The surface this antibody Fv covers is a patch of short helices, loops and strand on a substrate-binding domain-containing protein from Hymenobacter. All structures and binding outcomes here are computed estimates, and none has been measured.

Target: MATPGRQDADLVYGGAEYMLTQTALAHPGLVDEASRTSLYARESAVLVRTGNPLHIKRLEDLTKEGVRLLDVNGAGQMGMTEDMARTPALIANLQHNTRTSVKTSAEAVALWQQQPQGYDAWITYASWQPRLPGSALVRLPRAQRVSRGTPIALTQRTTQAATARQFVAFLKSAEGHAIFRRNGWE

Starting design: VH: QVHLVQSGSELKKPGASVKVSCKASGYTLTNQLIKWVRQAPGQGLEWMGWISMKNGATAYAQGFTGRFVFSLDTSVDTAFLEISSLKTEDTGIYYCATPLHNKLTLDNPEPKEKSVWGRGTLVTVSS VL: QSVLTQPPSASGTPGQSVNISCSGSSSNIEKNFVYWYQQLPGTAPKLLIYRNNERESGVPDRFSGSKSDTSASLAISGLRSEDEADYYCATHDSTSNEFLFGGGTKLTVL

Structure prediction before any mutation:
Amino acid sequence: MATPGRQDADLVYGGAEYMLTQTALAHPGLVDEASRTSLYARESAVLVRTGNPLHIKRLEDLTKEGVRLLDVNGAGQMGMTEDMARTPALIANLQHNTRTSVKTSAEAVALWQQQPQGYDAWITYASWQPRLPGSALVRLPRAQRVSRGTPIALTQRTTQAATARQFVAFLKSAEGHAIFRRNGWE
Amino acid sequence: QVHLVQSGSELKKPGASVKVSCKASGYTLTNQLIKWVRQAPGQGLEWMGWISMKNGATAYAQGFTGRFVFSLDTSVDTAFLEISSLKTEDTGIYYCATPLHNKLTLDNPEPKEKSVWGRGTLVTVSS
Amino acid sequence: QSVLTQPPSASGTPGQSVNISCSGSSSNIEKNFVYWYQQLPGTAPKLLIYRNNERESGVPDRFSGSKSDTSASLAISGLRSEDEADYYCATHDSTSNEFLFGGGTKLTVL
Repeated sequence: MATPGRQDADLVYGGAEYMLTQTALAHPGLVDEASRTSLYARESAVLVRTGNPLHIKRLEDLTKEGVRLLDVNGAGQMGMTEDMARTPALIANLQHNTRTSVKTSAEAVALWQQQPQGYDAWITYASWQPRLPGSALVRLPRAQRVSRGTPIALTQRTTQAATARQFVAFLKSAEGHAIFRRNGWE
Repeated sequence: QVHLVQSGSELKKPGASVKVSCKASGYTLTNQLIKWVRQAPGQGLEWMGWISMKNGATAYAQGFTGRFVFSLDTSVDTAFLEISSLKTEDTGIYYCATPLHNKLTLDNPEPKEKSVWGRGTLVTVSS
Repeated sequence: QSVLTQPPSASGTPGQSVNISCSGSSSNIEKNFVYWYQQLPGTAPKLLIYRNNERESGVPDRFSGSKSDTSASLAISGLRSEDEADYYCATHDSTSNEFLFGGGTKLTVL
């Protein structure tokens, strides 16, 4: 989870573009918007149990009565399920089948692992599948995919701007990108 | 503890309209779907579709597009089925039900999933 | 239309076991959860089994459900006279996006 910036920080970042925008609105003068850039994106997908026993191929397949959905509606995933679904009928069905909605991916991981019969599917980022034993990845049709970037910016009051820019450049380098890919970014 | 209370029997002539109500008692229908099921005399169950109590979205089974309209009044936790231009073949018992409820609650840490049915409303259409 | 096919009737004697079958297809029973409903004469349906083989609260363990490929079965062991009812299988159909009931099976306890 991204940590919102502080007035004594040199950099601010968020798990999605709206998080950094919210931080900037809540703290006028904190964010140097001209320095704002996007690091790496994460694409939405559905995680299912190994073997995909419910034969999920698209979001509509998650509307089957009795499906136990796990949802994260916070941090970088706030509103993601609704954006993926797009229509009121599909949103209503997915909300009905959502057994638990948590604020963070860490909470979702704990539930998924602690309750192997408690959840049939988890709407999240594709990058989570390799780190979740007992799961399989379902790539959705293109129209049902959402991609969220990871923004970063300097603070207006930084006294370390040159160093901060070098760090951002490192994060955007091939070496930095490899670190992000190991941790589940695209 | 949750009950779906349906309105009473209706006797109608062909061409009239009827509006059946389904009120939640002892539980709010927020975030619930209400499904409607028909049973003609001596026949099996037919799924008619559903309405979302949260946002009013509907879906109708193919045989129930047209003269059948689902609606809701969230201020009194009530779903409605209206049938227009009644035909004699509309005679039957109309049930409302919640689909399988799968949410955990803090009140019940060992919840079993439930589906609640109303007692049904008999609609008789005869000339 | 009997997309989900059940025998129209079944019978048994008290204490014995009975199975009620439900035949469907790859677009419904194979891919989706099967439900079983009991309807006593003059009453609303009551859910017995959901998610193929899970019992709703208050349903005795002598009721059990199973499925294989495109077929499902409700087993009732230790048959009692109060089990005399109509029994319906049900499931979602992924092609039509509709919830389907089987035609129903009238169980008689002799």

H: and L: mark the binder's heavy and light chains, and unprefixed residues are the target's. Numbering is sequential along each chain. Initially, the heavy chain covers P88 through R99, while the light chain mainly meets K64 through R68. Each candidate is compared with its parent, the best design so far.

Problem: H:K54 rests against Q95, H:N102 makes a backbone hydrogen bond to R99, and L:Y50 grazes R68. Does H:K54Y+H:N102T+L:Y50Q gain or lose predicted affinity?

Solution: It gains predicted affinity and becomes the parent. H:Y54 covers both I91 and Q95, H:T102 has no steady contact, and L:Q50 still grazes R68. The ring's broader packing may help, though no change is tested alone.

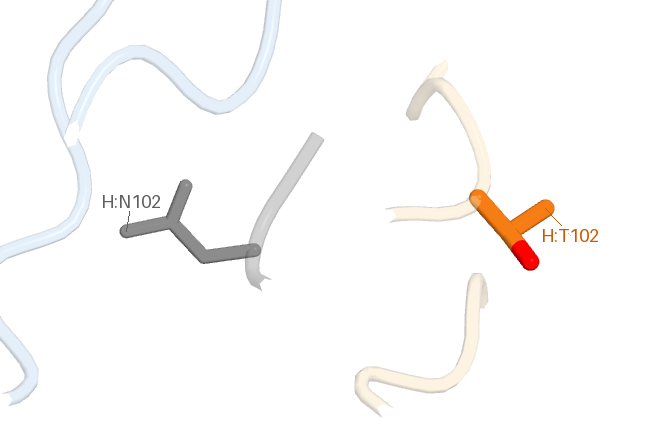
H:N102T, with no target residue close enough to draw; close-ups show old side chains gray, new ones orange and target residues blue. Each close-up shows one of several predicted models, with close polar atoms joined by dashes; some don't hold up in repeat predictions, and the text doesn't count them.

Problem: H:P109 brushes Q115 and L:N32 brushes K64. L:R51 hydrogen-bonds to the G66 backbone, lies against R68 and forms a salt bridge with D120. Could H:P109H+L:N32G+L:R51M boost predicted binding?

Solution: No, predicted binding drops sharply, and no reliable pose emerges. Methionine cannot supply arginine's charge or hydrogen bonds, a plausible cause.

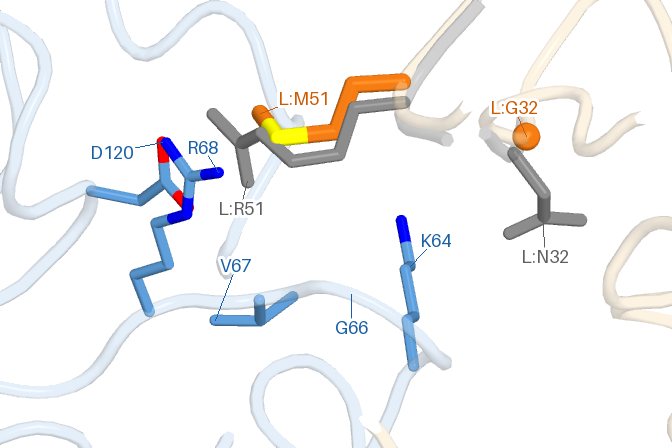
L:R51M and L:N32G beside K64, G66, V67, R68 and D120.

Problem: H:K103 lightly touches R99 and T100, H:T105 grazes L111, and L:F99 packs against E65. Is H:K103Q+H:T105I+L:F99H expected to out-bind the parent?

Solution: No, it is predicted to fall far short. H:Q103 only skims Q95, H96, T98 and R99, H:I105 finds no steady partner, and L:H99 just reaches E65. Lost phenylalanine packing may contribute, but the contacts hardly explain so large a drop.

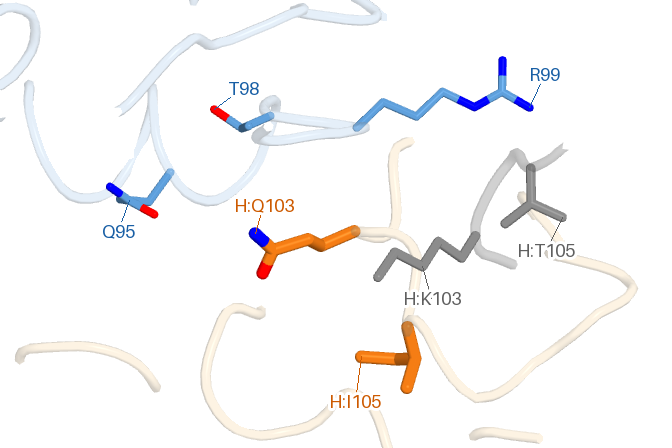
H:K103Q and H:T105I near Q95, T98 and R99.

Problem: H:P111 grazes R99, and L:F33 sits against L54, G66 and V67. Tighter or looser predicted binding after H:P111K+L:F33H?

Solution: Much looser in the model, with no dependable placement. Polar histidine probably suits that nonpolar patch poorly, and removing proline may slacken CDR-H3.

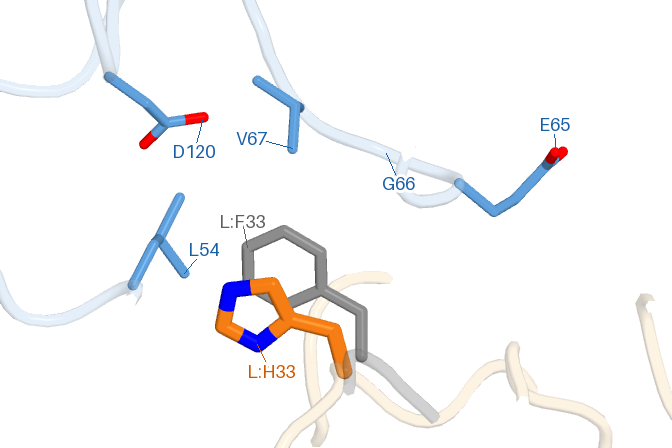
L:F33H beside L54, E65, G66, V67 and D120.

Problem: H:S52 brushes A92, and L:F99 leans on E65. H:L104 contacts R99, Q115, G118 and Y119, with a backbone hydrogen bond to T100. Predict which way H:S52T+H:L104P+L:F99I shifts affinity.

Solution: Predicted affinity goes steeply downward, and the pose is uncertain. Proline lacks leucine's reach and its backbone NH, so it could disrupt both packing and hydrogen bonding.

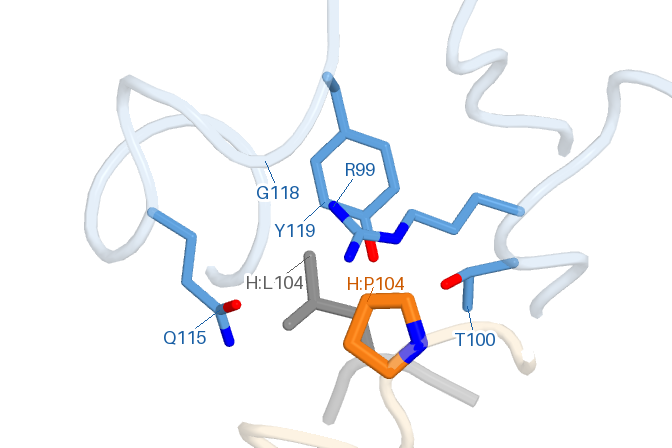
H:L104P among R99, T100, Q115, G118 and Y119.

Problem: H:Q32 grazes H96, while H:Y54 covers I91 and Q95. Does H:Q32N+H:Y54N gain or lose predicted affinity?

Solution: It loses predicted affinity. H:N32 has no steady contact, and H:N54 only brushes Q95. Although H:L100 and H:K103 recover contacts, asparagine seems too small to replace the ring.

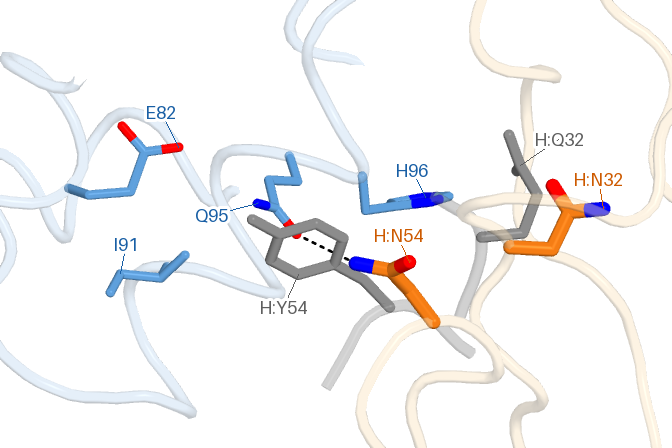
H:Y54N and H:Q32N near E82, I91, Q95 and H96.

Problem: H:P111 lies at the edge of R99, and L:F99 packs against E65. Could H:P111N+L:F99L improve predicted binding?

Solution: No, predicted binding weakens greatly, without a trustworthy pose. Both positions have now been changed in other unfavorable combinations. They may support loop shape, since their few target contacts explain little.

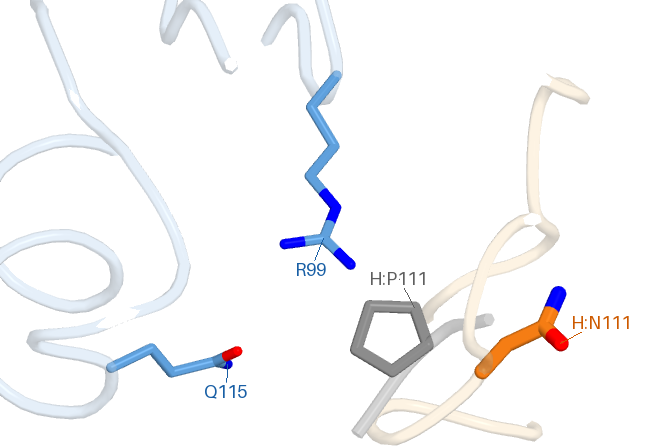
H:P111N near R99 and Q115.

Problem: H:N31 skims Q95 and H96, and H:Q32 skims H96. H:L33 packs against A92 and H96, also bonding to H96 through its backbone. Can H:N31S+H:Q32Y+H:L33Y out-bind the parent in the model?

Solution: No, it falls far short, and the model finds no convincing pose. Two added rings may crowd CDR-H1 against the target.

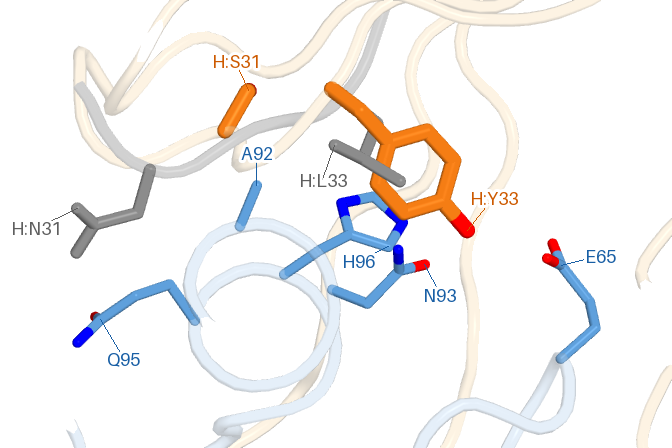
H:L33Y and H:N31S beside E65, A92, N93, Q95 and H96.

Problem: H:L33 still contacts A92 and H96, and H:E113 forms a salt bridge with R68. Tighter or looser predicted binding after H:L33N+H:E113D?

Solution: Tighter by prediction, so both changes carry forward. H:N33 keeps the H96 contacts and adds a hydrogen bond to N93, while H:D113 pairs with both R68 and R99. Elsewhere, H:Y54 gains a hydrogen bond to E82. Better polar pairing probably helps, with the credit undivided.

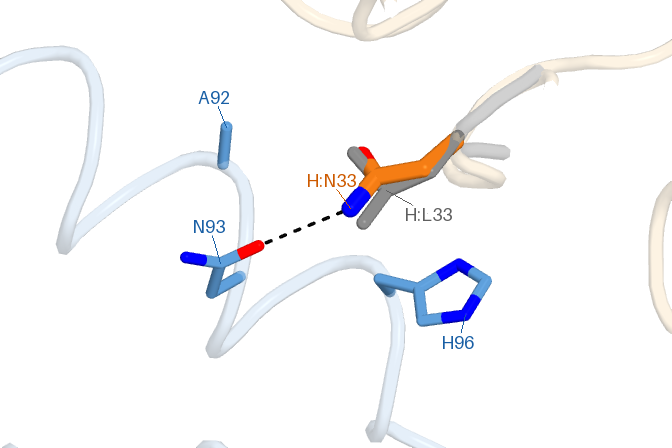
H:L33N beside A92, N93 and H96.

Problem: H:P109 now packs against Q115, and L:N32 grazes K64. In which direction is H:P109T+L:N32W expected to shift affinity?

Solution: Far downward in the model, with no settled pose. Changing these two positions has been unfavorable before. Since both glycine and tryptophan have been tried at L:32, altered loop shape is a broader explanation than crowding.

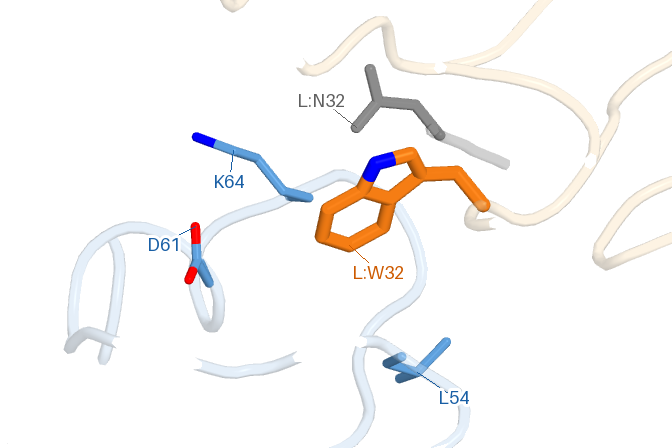
L:N32W near L54, D61 and K64.

Problem: H:S52 brushes A92, and H:T105 makes a backbone hydrogen bond to Q115. Does H:S52T+H:T105P gain or lose predicted affinity?

Solution: It loses a great deal of predicted affinity. The binder shifts, H:T52 grazes N93, H:P105 has no steady contact, and H:N33 lets go of N93 and H96. Proline may reshape CDR-H3, though H:S52T has now appeared in two large drops.

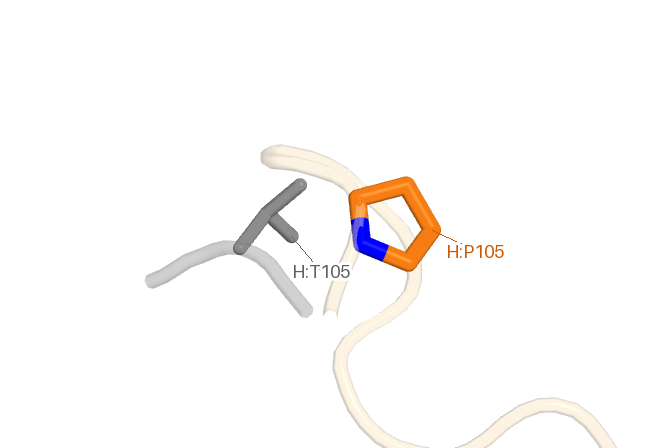
H:T105P, with no target residue close enough to draw.

Problem: H:N33 hydrogen-bonds to N93 and H96, H:N55 bonds to the P88 backbone, and L:N32 grazes K64. Could H:N33D+H:N55Y+L:N32K strengthen predicted binding?

Solution: No, predicted binding is much weaker, and no credible pose is found. Two hydrogen-bonding amides disappear, and the new lysine could repel K64. Any of these might contribute.

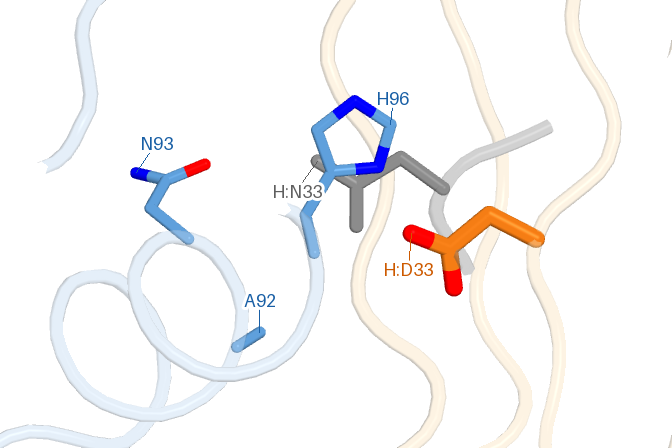
H:N33D beside A92, N93 and H96.

Problem: L:Q50 lightly touches R68, and L:H92 has no steady target contact. Is L:Q50K+L:H92E expected to out-bind the parent?

Solution: Yes, it is predicted to, and it becomes the parent. L:E92 hydrogen-bonds to the E65 backbone, while L:K50 places a positive charge near the similarly charged R68. The new bond is the likelier benefit, although the changes are not separated.

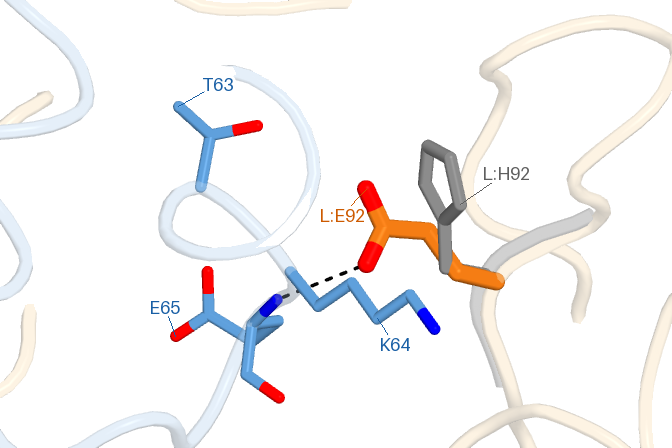
L:H92E near T63, K64 and E65.

Problem: H:Y54 hydrogen-bonds to E82 and covers I91 and Q95, while H:N55 bonds to the P88 backbone. Tighter or looser predicted binding after H:Y54N+H:N55T?

Solution: Far looser by prediction. H:N54 bonds to Q95 but gives up E82 and I91. H:T55 merely brushes A92 and Q95, and H:A57 loses P88. CDR-H2 appears to lose much of its grip.

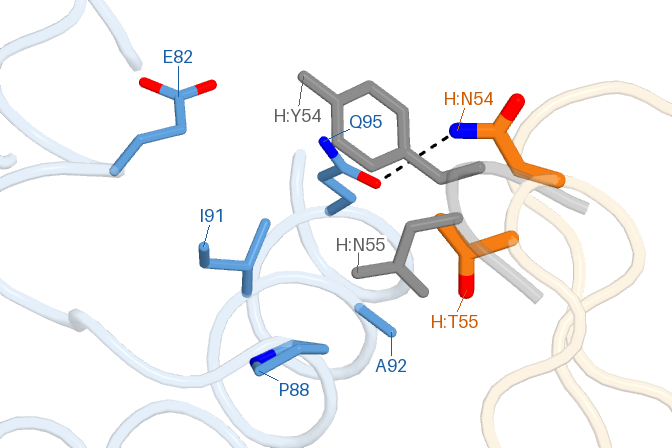
H:Y54N and H:N55T near E82, P88, I91, A92 and Q95.

Problem: H:Y54 holds E82, I91 and Q95, and H:H101 rests against R99. Predict which way H:Y54N+H:H101F moves affinity.

Solution: Predicted affinity moves downward. H:N54 again bonds only to Q95, and H:F101 grazes H96 instead of packing on R99. Every candidate carrying H:Y54N has fared worse, which suggests the tyrosine matters.

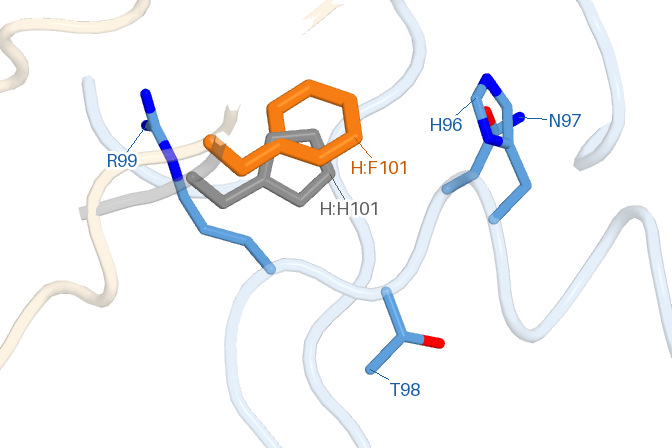
H:H101F near H96, N97, T98 and R99.

Problem: H:T102 brushes R99, and H:D113 forms a salt bridge with it. Does H:T102D+H:D113L gain or lose predicted affinity?

Solution: Neither; predicted affinity is about level, and the parent stays. H:L113 has no steady contact, but H:D102 makes a backbone hydrogen bond to R99 and H:L104 regains its bond to T100. These may offset the lost salt bridge, or that bridge may contribute little.

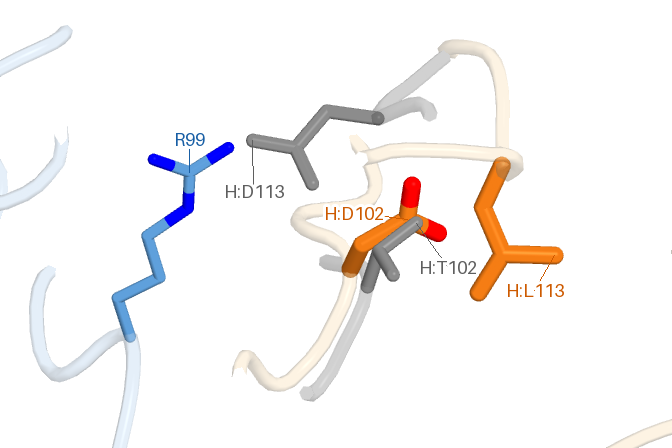
H:T102D and H:D113L near R99.

The best design overall carries H:L33N+H:K54Y+H:N102T+H:E113D+L:Y50K+L:H92E. It is predicted to bind far better than the starting design, with moderate confidence in its modelled interface.

Final design: VH: QVHLVQSGSELKKPGASVKVSCKASGYTLTNQNIKWVRQAPGQGLEWMGWISMYNGATAYAQGFTGRFVFSLDTSVDTAFLEISSLKTEDTGIYYCATPLHTKLTLDNPEPKDKSVWGRGTLVTVSS VL: QSVLTQPPSASGTPGQSVNISCSGSSSNIEKNFVYWYQQLPGTAPKLLIKRNNERESGVPDRFSGSKSDTSASLAISGLRSEDEADYYCATEDSTSNEFLFGGGTKLTVL

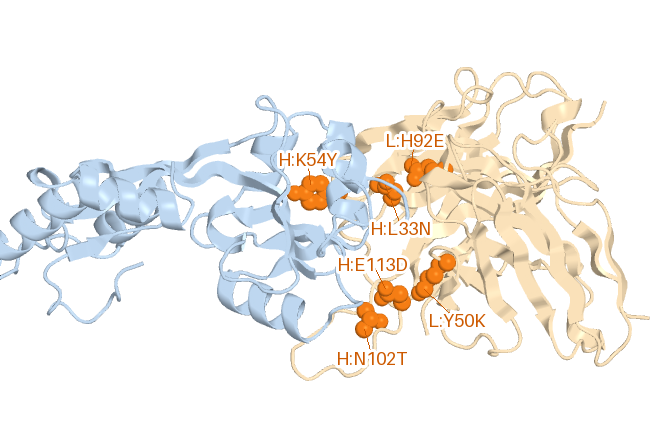
The final complex, with the target pale blue, the binder pale orange and side chains that differ from the start as orange spheres.

For this target, the predictions favor a tyrosine at H:54 reaching E82, I91 and Q95, supported by H:W50 over A89, A92 and N93. They favor small, neutral amides at H:33 for N93 and H96, and at H:55 for the P88 backbone. In CDR-H3, H:H101 and H:L104 pack against R99, and H:L106 covers A110 and L111. The acid at H:113 appears negotiable, at least when H:102 supplies one.

Across the K64 to R68 stretch, the favored design keeps a nonpolar ring at L:33 against L54, G66 and V67, and arginine at L:51 for G66 and D120. L:Y35 and L:E92 hydrogen-bond to the target's backbone, while H:K35 pairs with E65 and L:E54 with R68.

The predictions argue against shrinking H:Y54, adding bulk to CDR-H1, or introducing or removing prolines at the CDR-H3 positions tried. They also discourage replacing H:S52, L:N32 or L:F99, despite their sparse contacts. Because every change came with others, these preferences remain inferences from combinations.